Side-chain chemistry at an antibody interface with an HMA domain

How can an antibody grip a surface where acidic and basic side chains lie among nonpolar ones? Covering hydrophobic groups is generally favorable, but a charge stripped of water needs a partner. An HMA domain-containing protein from Chitinophagaceae poses this problem.

Target: MFIFMNNIKLPTYIKRDLRVLVFKTNLVSAKDVHRISPLMGDTPGILRWNVDEHDIDNVLRIETSWLLPGDIIRVLTNAGYLCEELPD

Starting antibody Fv: VH: QVQLVQSGAEVKKPGSSVKVSCKASGYTSTGGSISWVRQAPGQGLEYLGIIYHLRGLTNYNEKFKGRVTITADKSTSTAYMELSSLRSEDTAVYYCARPEPPGDWYSRLLGVWGQGTMVTVSS VL: DVVMTQSPLSLPVTLGQPASISCRSSQSLNAGDGSSFLYWFQQRPGQSPRRLIYEATNRFSGVPDRFSGSGSGTDFTLKISRVEAEDVGVYYCMQTIQTIFTFGQGTKLEIK

The two are predicted to dock like this:
Amino acid sequence: MFIFMNNIKLPTYIKRDLRVLVFKTNLVSAKDVHRISPLMGDTPGILRWNVDEHDIDNVLRIETSWLLPGDIIRVLTNAGYLCEELPD
Amino acid sequence: QVQLVQSGAEVKKPGSSVKVSCKASGYTSTGGSISWVRQAPGQGLEYLGIIYHLRGLTNYNEKFKGRVTITADKSTSTAYMELSSLRSEDTAVYYCARPEPPGDWYSRLLGVWGQGTMVTVSS
Amino acid sequence: DVVMTQSPLSLPVTLGQPASISCRSSQSLNAGDGSSFLYWFQQRPGQSPRRLIYEATNRFSGVPDRFSGSGSGTDFTLKISRVEAEDVGVYYCMQTIQTIFTFGQGTKLEIK
């Protein structure tokens, strides 16, 4: 089963274990978090998310069963923010 | 405060289609998701599907695959649910629901519900 | 699909007495941090559903503290410590671990 996005067919993967993806970002303020909040809520596959804007790296944490780091990186970079996957 | 206002009650014949609207008003973000849930008389809640409003992505409950279509019009802040090939068992109240910003953005919650739209399917 | 099963389906309670509603899922709803992808809703007669509990244990703003949620994995409980007349209605659990949410059958709480 697939999800459509602007006529692009998206996979609906078989659920595996819950995964946590973490990213270094330049989301330095509450205004930045407010700006990305609708984009996060509009991204299928995000179960929960948060930003530690008090962390030096402004860490974005994503819980998902099927999204890949590249999916999140594209969302933030398309919105004009830096986003770099942090190692496990 | 966000409010969801749905279109009025409808009476339909079997085999026809119905399209229910759900308009967001009040303080609102242009993002997030709109979910559709139905409730047959005296029965429980049943999830139909979701549209991710900004990009127009949809997911449907497979029980209704091929019969339900969820769309949105960004310019009017309105989502639509269309159910085709109606049967008497489709008689139900149809609700739209969405996250209530800002607190609900961190998860996909159904914090705000519309008032419901009664759809009656009878010969 | 994740199947959600509630018990009891009908719950008559004397005013001022506690009430307990069970919800079981066909697969684990655990998140990695010990919380759960499990939510509770209340539907009063003639009204739309309203949210009560998120992530199995946390009350939404405006929900009285007589409501509490507990449980993890596949077994969850909603408790009302002292039932009031305004608590009459149907209570639903819902999983959010899948893209398509599923609800329990509902538990109708009535004052006897």

HC and LC mark the antibody's heavy and light chains, each numbered sequentially. Every structure, gain, loss and neutral result here is computed rather than measured.

Initially, CDR-H2 sits against target Asp42, CDR-H3 hydrogen-bonds to target Trp49, and LC Asp33 and Glu55 form salt bridges with target Arg48.

Q: What happens with valine in place of HC Tyr27 and serine in place of HC Tyr106?

A: The mutant underperforms the start in silico. HC Tyr27 has no lasting target contact, whereas HC Tyr106 rests against target Trp49 and pairs with its backbone. Losing that ring may be the cost, but the mutant cannot be placed reliably and neither swap is tested alone.

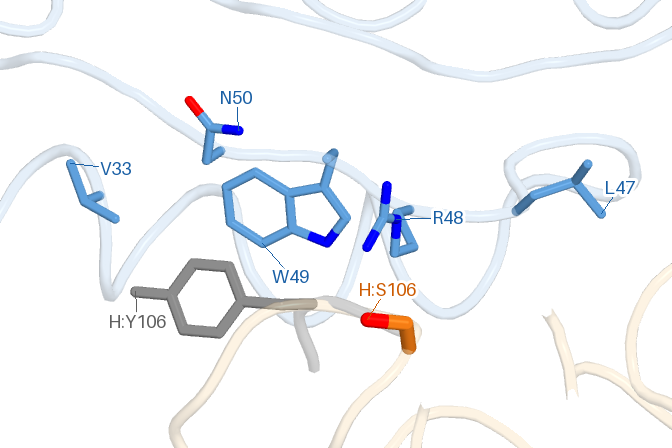
Serine (orange) in place of HC Tyr106 (gray), overlaid on the earlier pose near target Val33 and Trp49 (blue). These views use one predicted model apiece and draw its polar contacts as dashes; the discussion ignores those that don't recur across predictions.

Q: What about aspartate in place of HC His53 and methionine in place of HC Ser107?

A: The pair is predicted to be harmful. HC His53 bonds through its backbone to target Asp42, and HC Ser107 grazes target Leu47 and Arg48. Repulsion between neighboring aspartates is plausible, though no dependable structure confirms it.

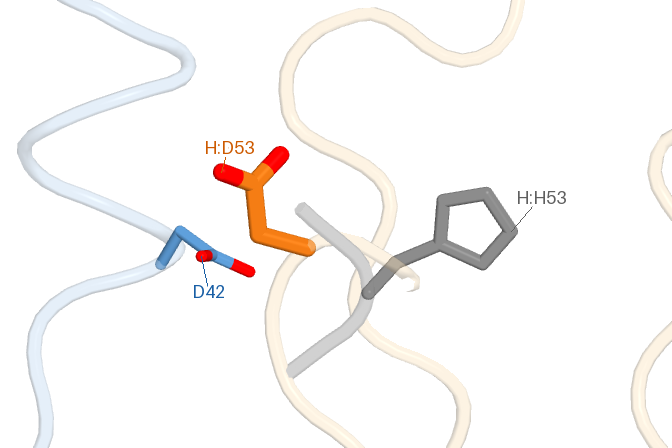
Aspartate in place of HC His53, overlaid on the earlier pose beside target Asp42.

Q: How does tyrosine in place of LC Gly32 fare?

A: It is predicted to improve binding, giving the best design so far. In CDR-L1, glycine only brushes target Leu18 and Glu63. The tyrosine reaches target Val20, probably covering nonpolar strand surface that glycine leaves open.

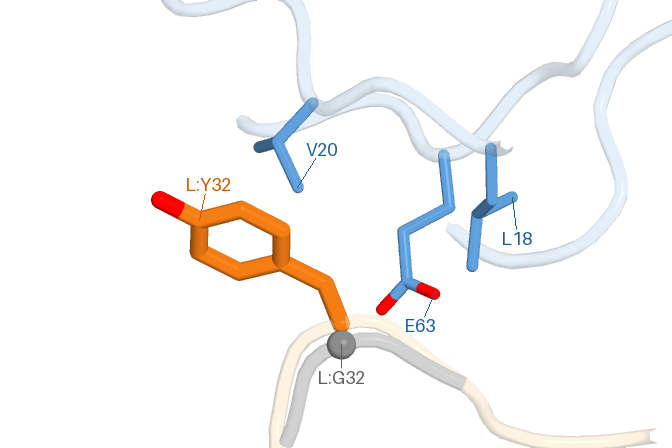
Tyrosine in place of LC Gly32, near target Leu18, Val20 and Glu63.

Q: What follows from histidine in place of HC Tyr52 and glutamate in place of LC Asp33?

A: The mutant is computed to be strongly unfavorable against the best design so far. HC Tyr52 lies against target Asp42 and Pro44, while LC Asp33 pairs with target Arg48. A smaller ring or longer acid could spoil the fit, but the new geometry is uncertain.

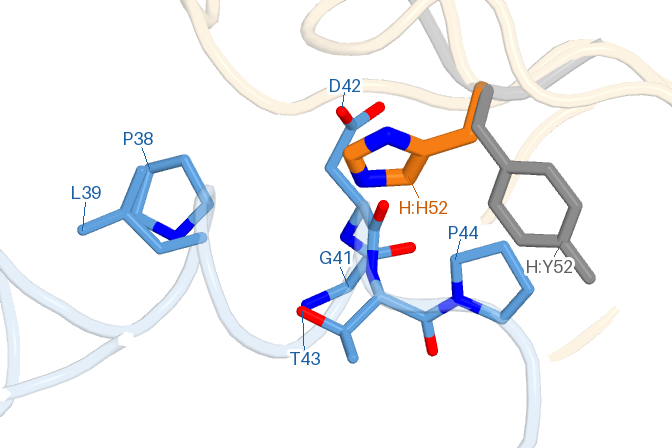
Histidine in place of HC Tyr52, overlaid on the earlier pose near target Asp42 and Pro44.

Q: And tyrosine in place of HC Arg55, with histidine in place of LC Tyr32?

A: These swaps are predicted to impair binding. HC position 55 trades a salt bridge to target Asp42 and hydrogen bonds to Asp42 and Thr43 for contact with target Met1 and Phe2. The histidine keeps target Val20 and adds Leu18 and Arg19, but CDR-H3 loses its backbone bonds to target Trp49. The polar losses may outweigh the gains.

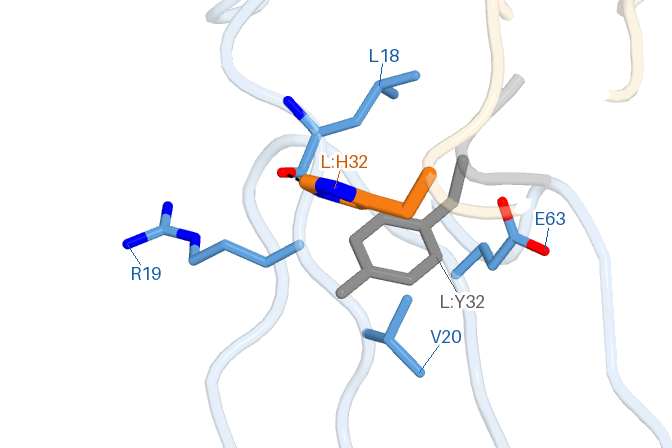
Histidine in place of LC Tyr32, near target Leu18, Arg19 and Val20.

Q: What does methionine in place of HC Asn59 do?

A: It is predicted to be harmless, without benefit, and is not kept. Asparagine has no consistent partner here, while methionine meets target Trp66. An extra nonpolar contact need not make a better design.

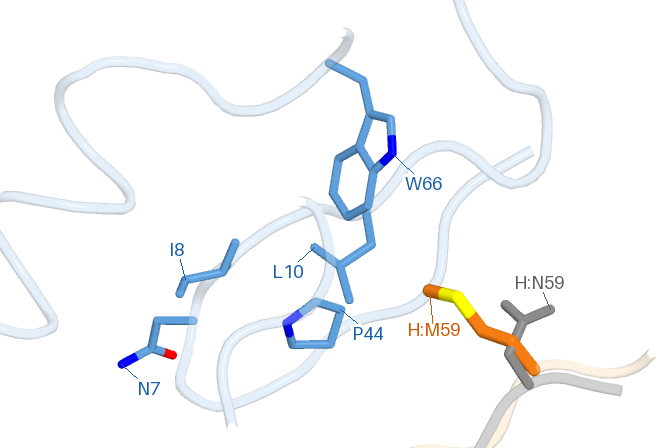
Methionine in place of HC Asn59, near target Leu10 and Trp66.

Q: How about phenylalanine in place of HC Tyr52 and isoleucine in place of HC Leu57?

A: The computed effect is neutral, and neither swap is kept. Phenylalanine still covers target Asp42 and Pro44 and adds Thr43, suggesting that the hydroxyl is dispensable. Isoleucine retains target Pro44 while exchanging Ile8 for Phe4.

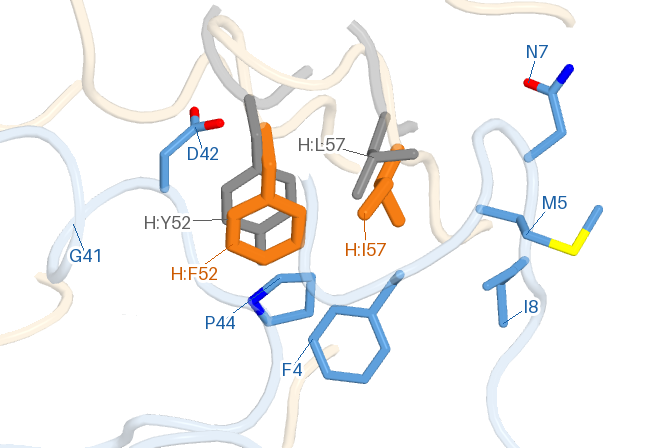
Phenylalanine in place of HC Tyr52 and isoleucine in place of HC Leu57, near target Phe4, Asp42 and Pro44.

Q: What happens with methionine in place of HC Leu57?

A: In silico it roughly matches the best design so far, which stands. Both side chains touch target Ile8 and Pro44, and HC Ser107 now meets target Arg48. HC position 57 appears to accept several hydrophobic shapes.

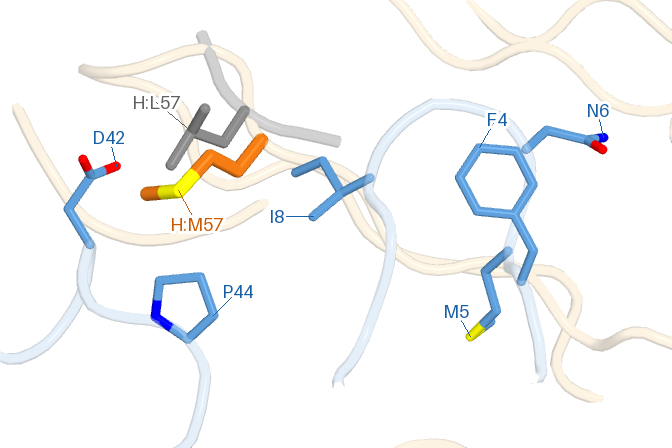
Methionine in place of HC Leu57, near target Ile8 and Pro44.

Q: What comes of proline in place of HC Ser33 and threonine in place of HC His53?

A: This mutant far outperforms the best design so far in silico, and both swaps carry forward. Where serine skims target Gly41, the CDR-H1 proline nestles against Gly41 and Asp42. Threonine preserves the backbone bond to target Asp42, and HC Arg108 gains contact with target Leu47. Proline's compact ring may suit this helix end, although the credit cannot be divided.

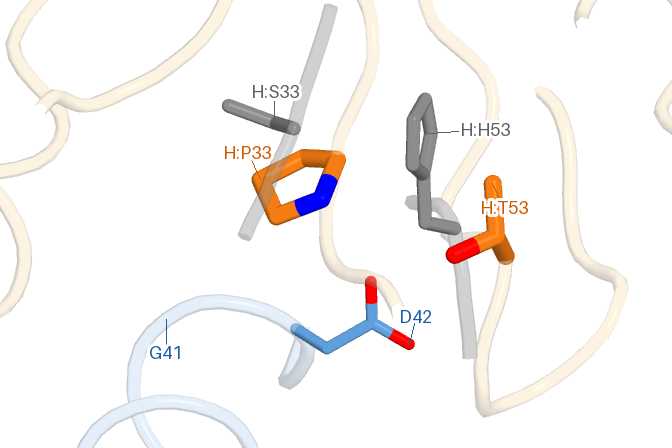
Proline in place of HC Ser33 and threonine in place of HC His53, beside target Gly41 and Asp42.

Q: How do serine in place of HC Arg108 and methionine in place of LC Phe37 fare?

A: Together they are predicted to be very harmful. Both original residues contact target Leu47, and LC Phe37 also lies against target Arg48. The swaps may uncover this strand, but no trustworthy arrangement emerges for the mutant.

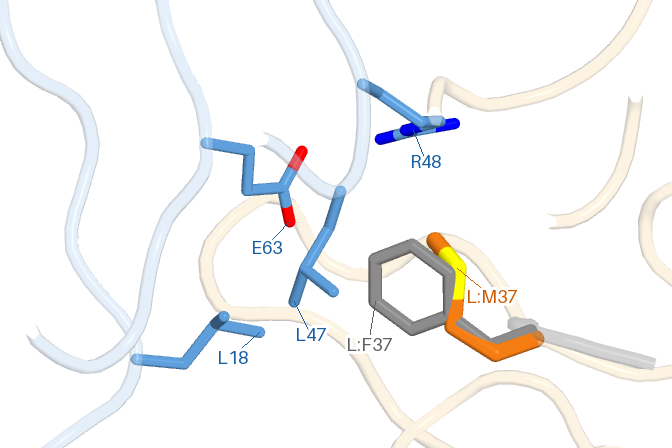
Methionine in place of LC Phe37, overlaid on the earlier pose near target Leu47 and Arg48.

Q: What about aspartate in place of both LC Ser35 and LC Thr99?

A: The pair is predicted to be helpful and joins the best design so far. At LC position 35, a hydrogen bond to target Arg48 becomes a salt bridge. LC position 99, previously unengaged, just reaches target Leu10 and Gly45, while HC Arg108 adds target Ile46. Charge pairing is a likely explanation, though it is not isolated.

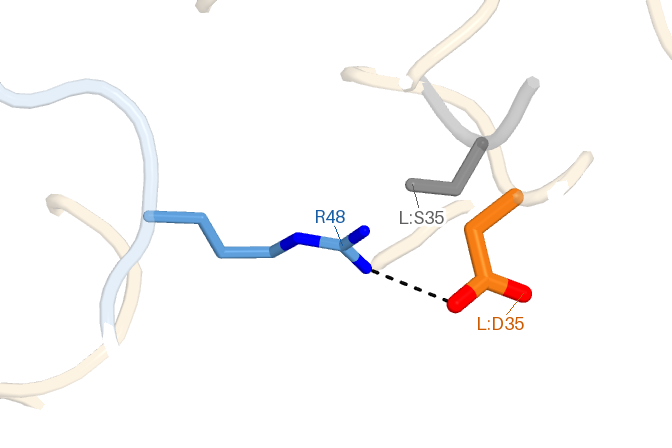
Aspartate in place of LC Ser35, beside target Arg48.

Q: What does isoleucine in place of HC Arg55 do?

A: The swap is computed to be unfavorable. Isoleucine keeps the backbone bond to target Asp42 and touches Pro44, but cannot reproduce arginine's hydrogen bonds to target Thr43 and the Leu39 backbone. The antibody also moves, costing HC Leu57 and Arg108 contacts. Arginine's polar tip may help anchor the complex.

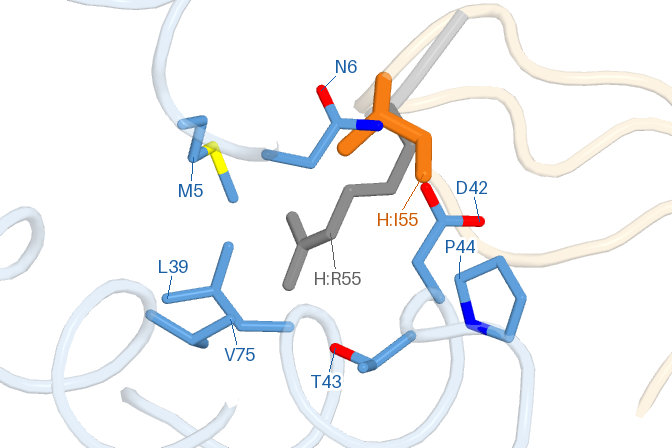
Isoleucine in place of HC Arg55, near target Leu39, Asp42, Thr43 and Pro44.

Q: And lysine in place of HC Gly32, with methionine in place of LC Thr96?

A: Predicted binding is severely impaired. Lysine loses glycine's faint contact with target Asp42, and methionine, like threonine, only grazes target Leu47. The antibody repositions, separating HC Pro33 from target Gly41 and Asp42, and HC Leu54 from target Leu39. New contacts, including a salt bridge from HC Arg55 to target Asp42, apparently cannot compensate.

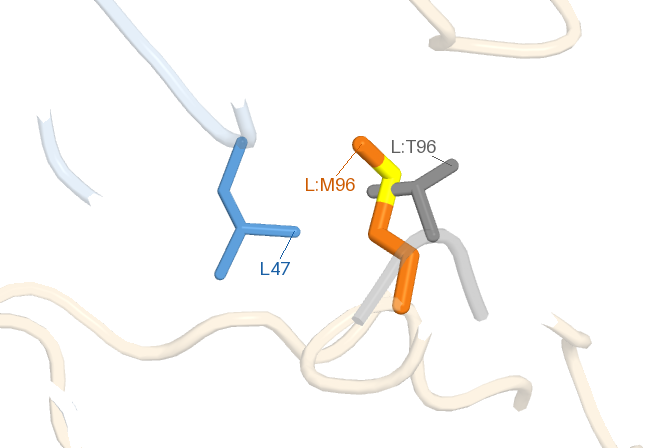
Methionine in place of LC Thr96, near target Leu47.

Q: What follows from serine in place of HC Pro33 and glycine in place of HC Arg55?

A: In silico, the mutant underperforms by a wide margin. Serine reduces proline's fit against target Gly41 and Asp42 to a light touch on Gly41. Glycine keeps only the backbone bond to target Asp42, and HC Leu57 loses target Ile8. Both swaps plausibly loosen the same patch.

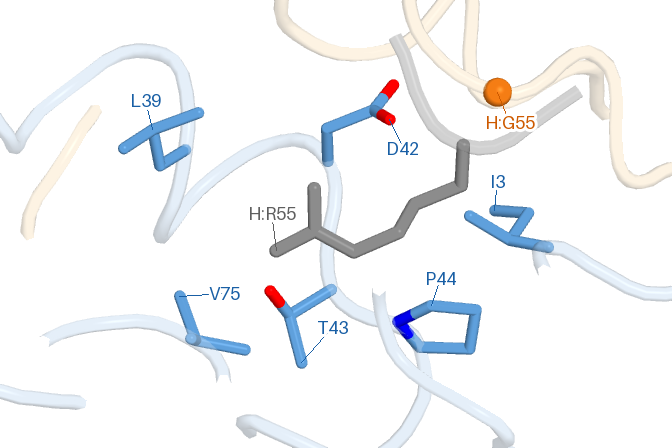
Glycine in place of HC Arg55, near target Leu39, Asp42 and Thr43.

Q: How does tyrosine in place of HC Pro33 fare?

A: It is computed to be highly unfavorable. Proline sits close against target Gly41 and Asp42, where a large ring may not fit. Without a reliable model of the mutant, crowding remains an inference.

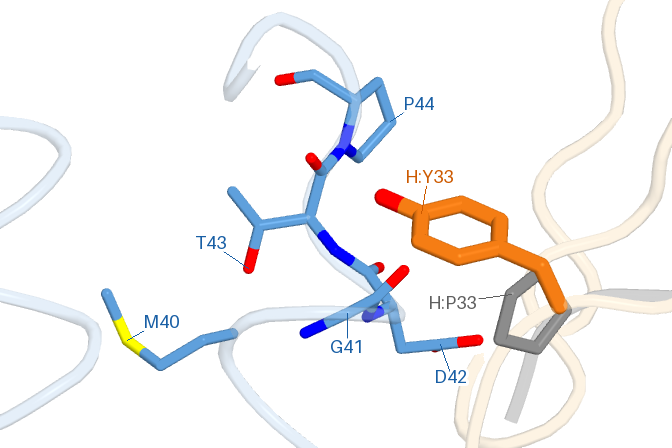
Tyrosine in place of HC Pro33, overlaid on the earlier pose near target Gly41 and Asp42.

The best design overall carries HC Pro33 and Thr53 with LC Tyr32, Asp35 and Asp99. It far outperforms the start in silico, with a confidently modelled interface.

Final sequence: VH: QVQLVQSGAEVKKPGSSVKVSCKASGYTSTGGPISWVRQAPGQGLEYLGIIYTLRGLTNYNEKFKGRVTITADKSTSTAYMELSSLRSEDTAVYYCARPEPPGDWYSRLLGVWGQGTMVTVSS VL: DVVMTQSPLSLPVTLGQPASISCRSSQSLNAYDGDSFLYWFQQRPGQSPRRLIYEATNRFSGVPDRFSGSGSGTDFTLKISRVEAEDVGVYYCMQTIQDIFTFGQGTKLEIK

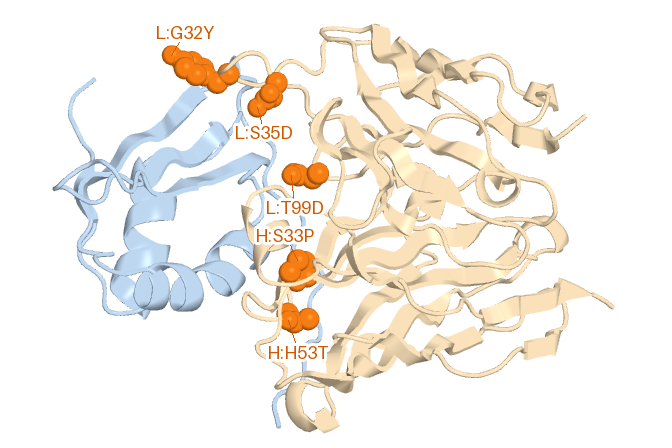
The final complex, with the target pale blue, the antibody pale orange and side chains that differ from the start as orange spheres.

Around target Gly41 to Pro44, the predictions favor compact proline at HC 33 alongside threonine at HC 53, tyrosine or phenylalanine at HC 52, hydrogen-bonding arginine at HC 55 and a medium-sized hydrophobic residue at HC 57. Along target Leu47 to Trp49, they favor keeping the backbone bonds of HC Trp105 and Tyr106 and the bulk of HC Arg108 and LC Phe37. Acids at LC 33, 35 and 55 complement target Arg48, and tyrosine at LC 32 covers target Val20.

Single swaps argue against tyrosine at HC 33 and isoleucine at HC 55. Paired swaps caution, less specifically, against adding an acid beside target Asp42, shrinking the interface aromatics, or enlarging HC Gly32 and LC Thr96 together.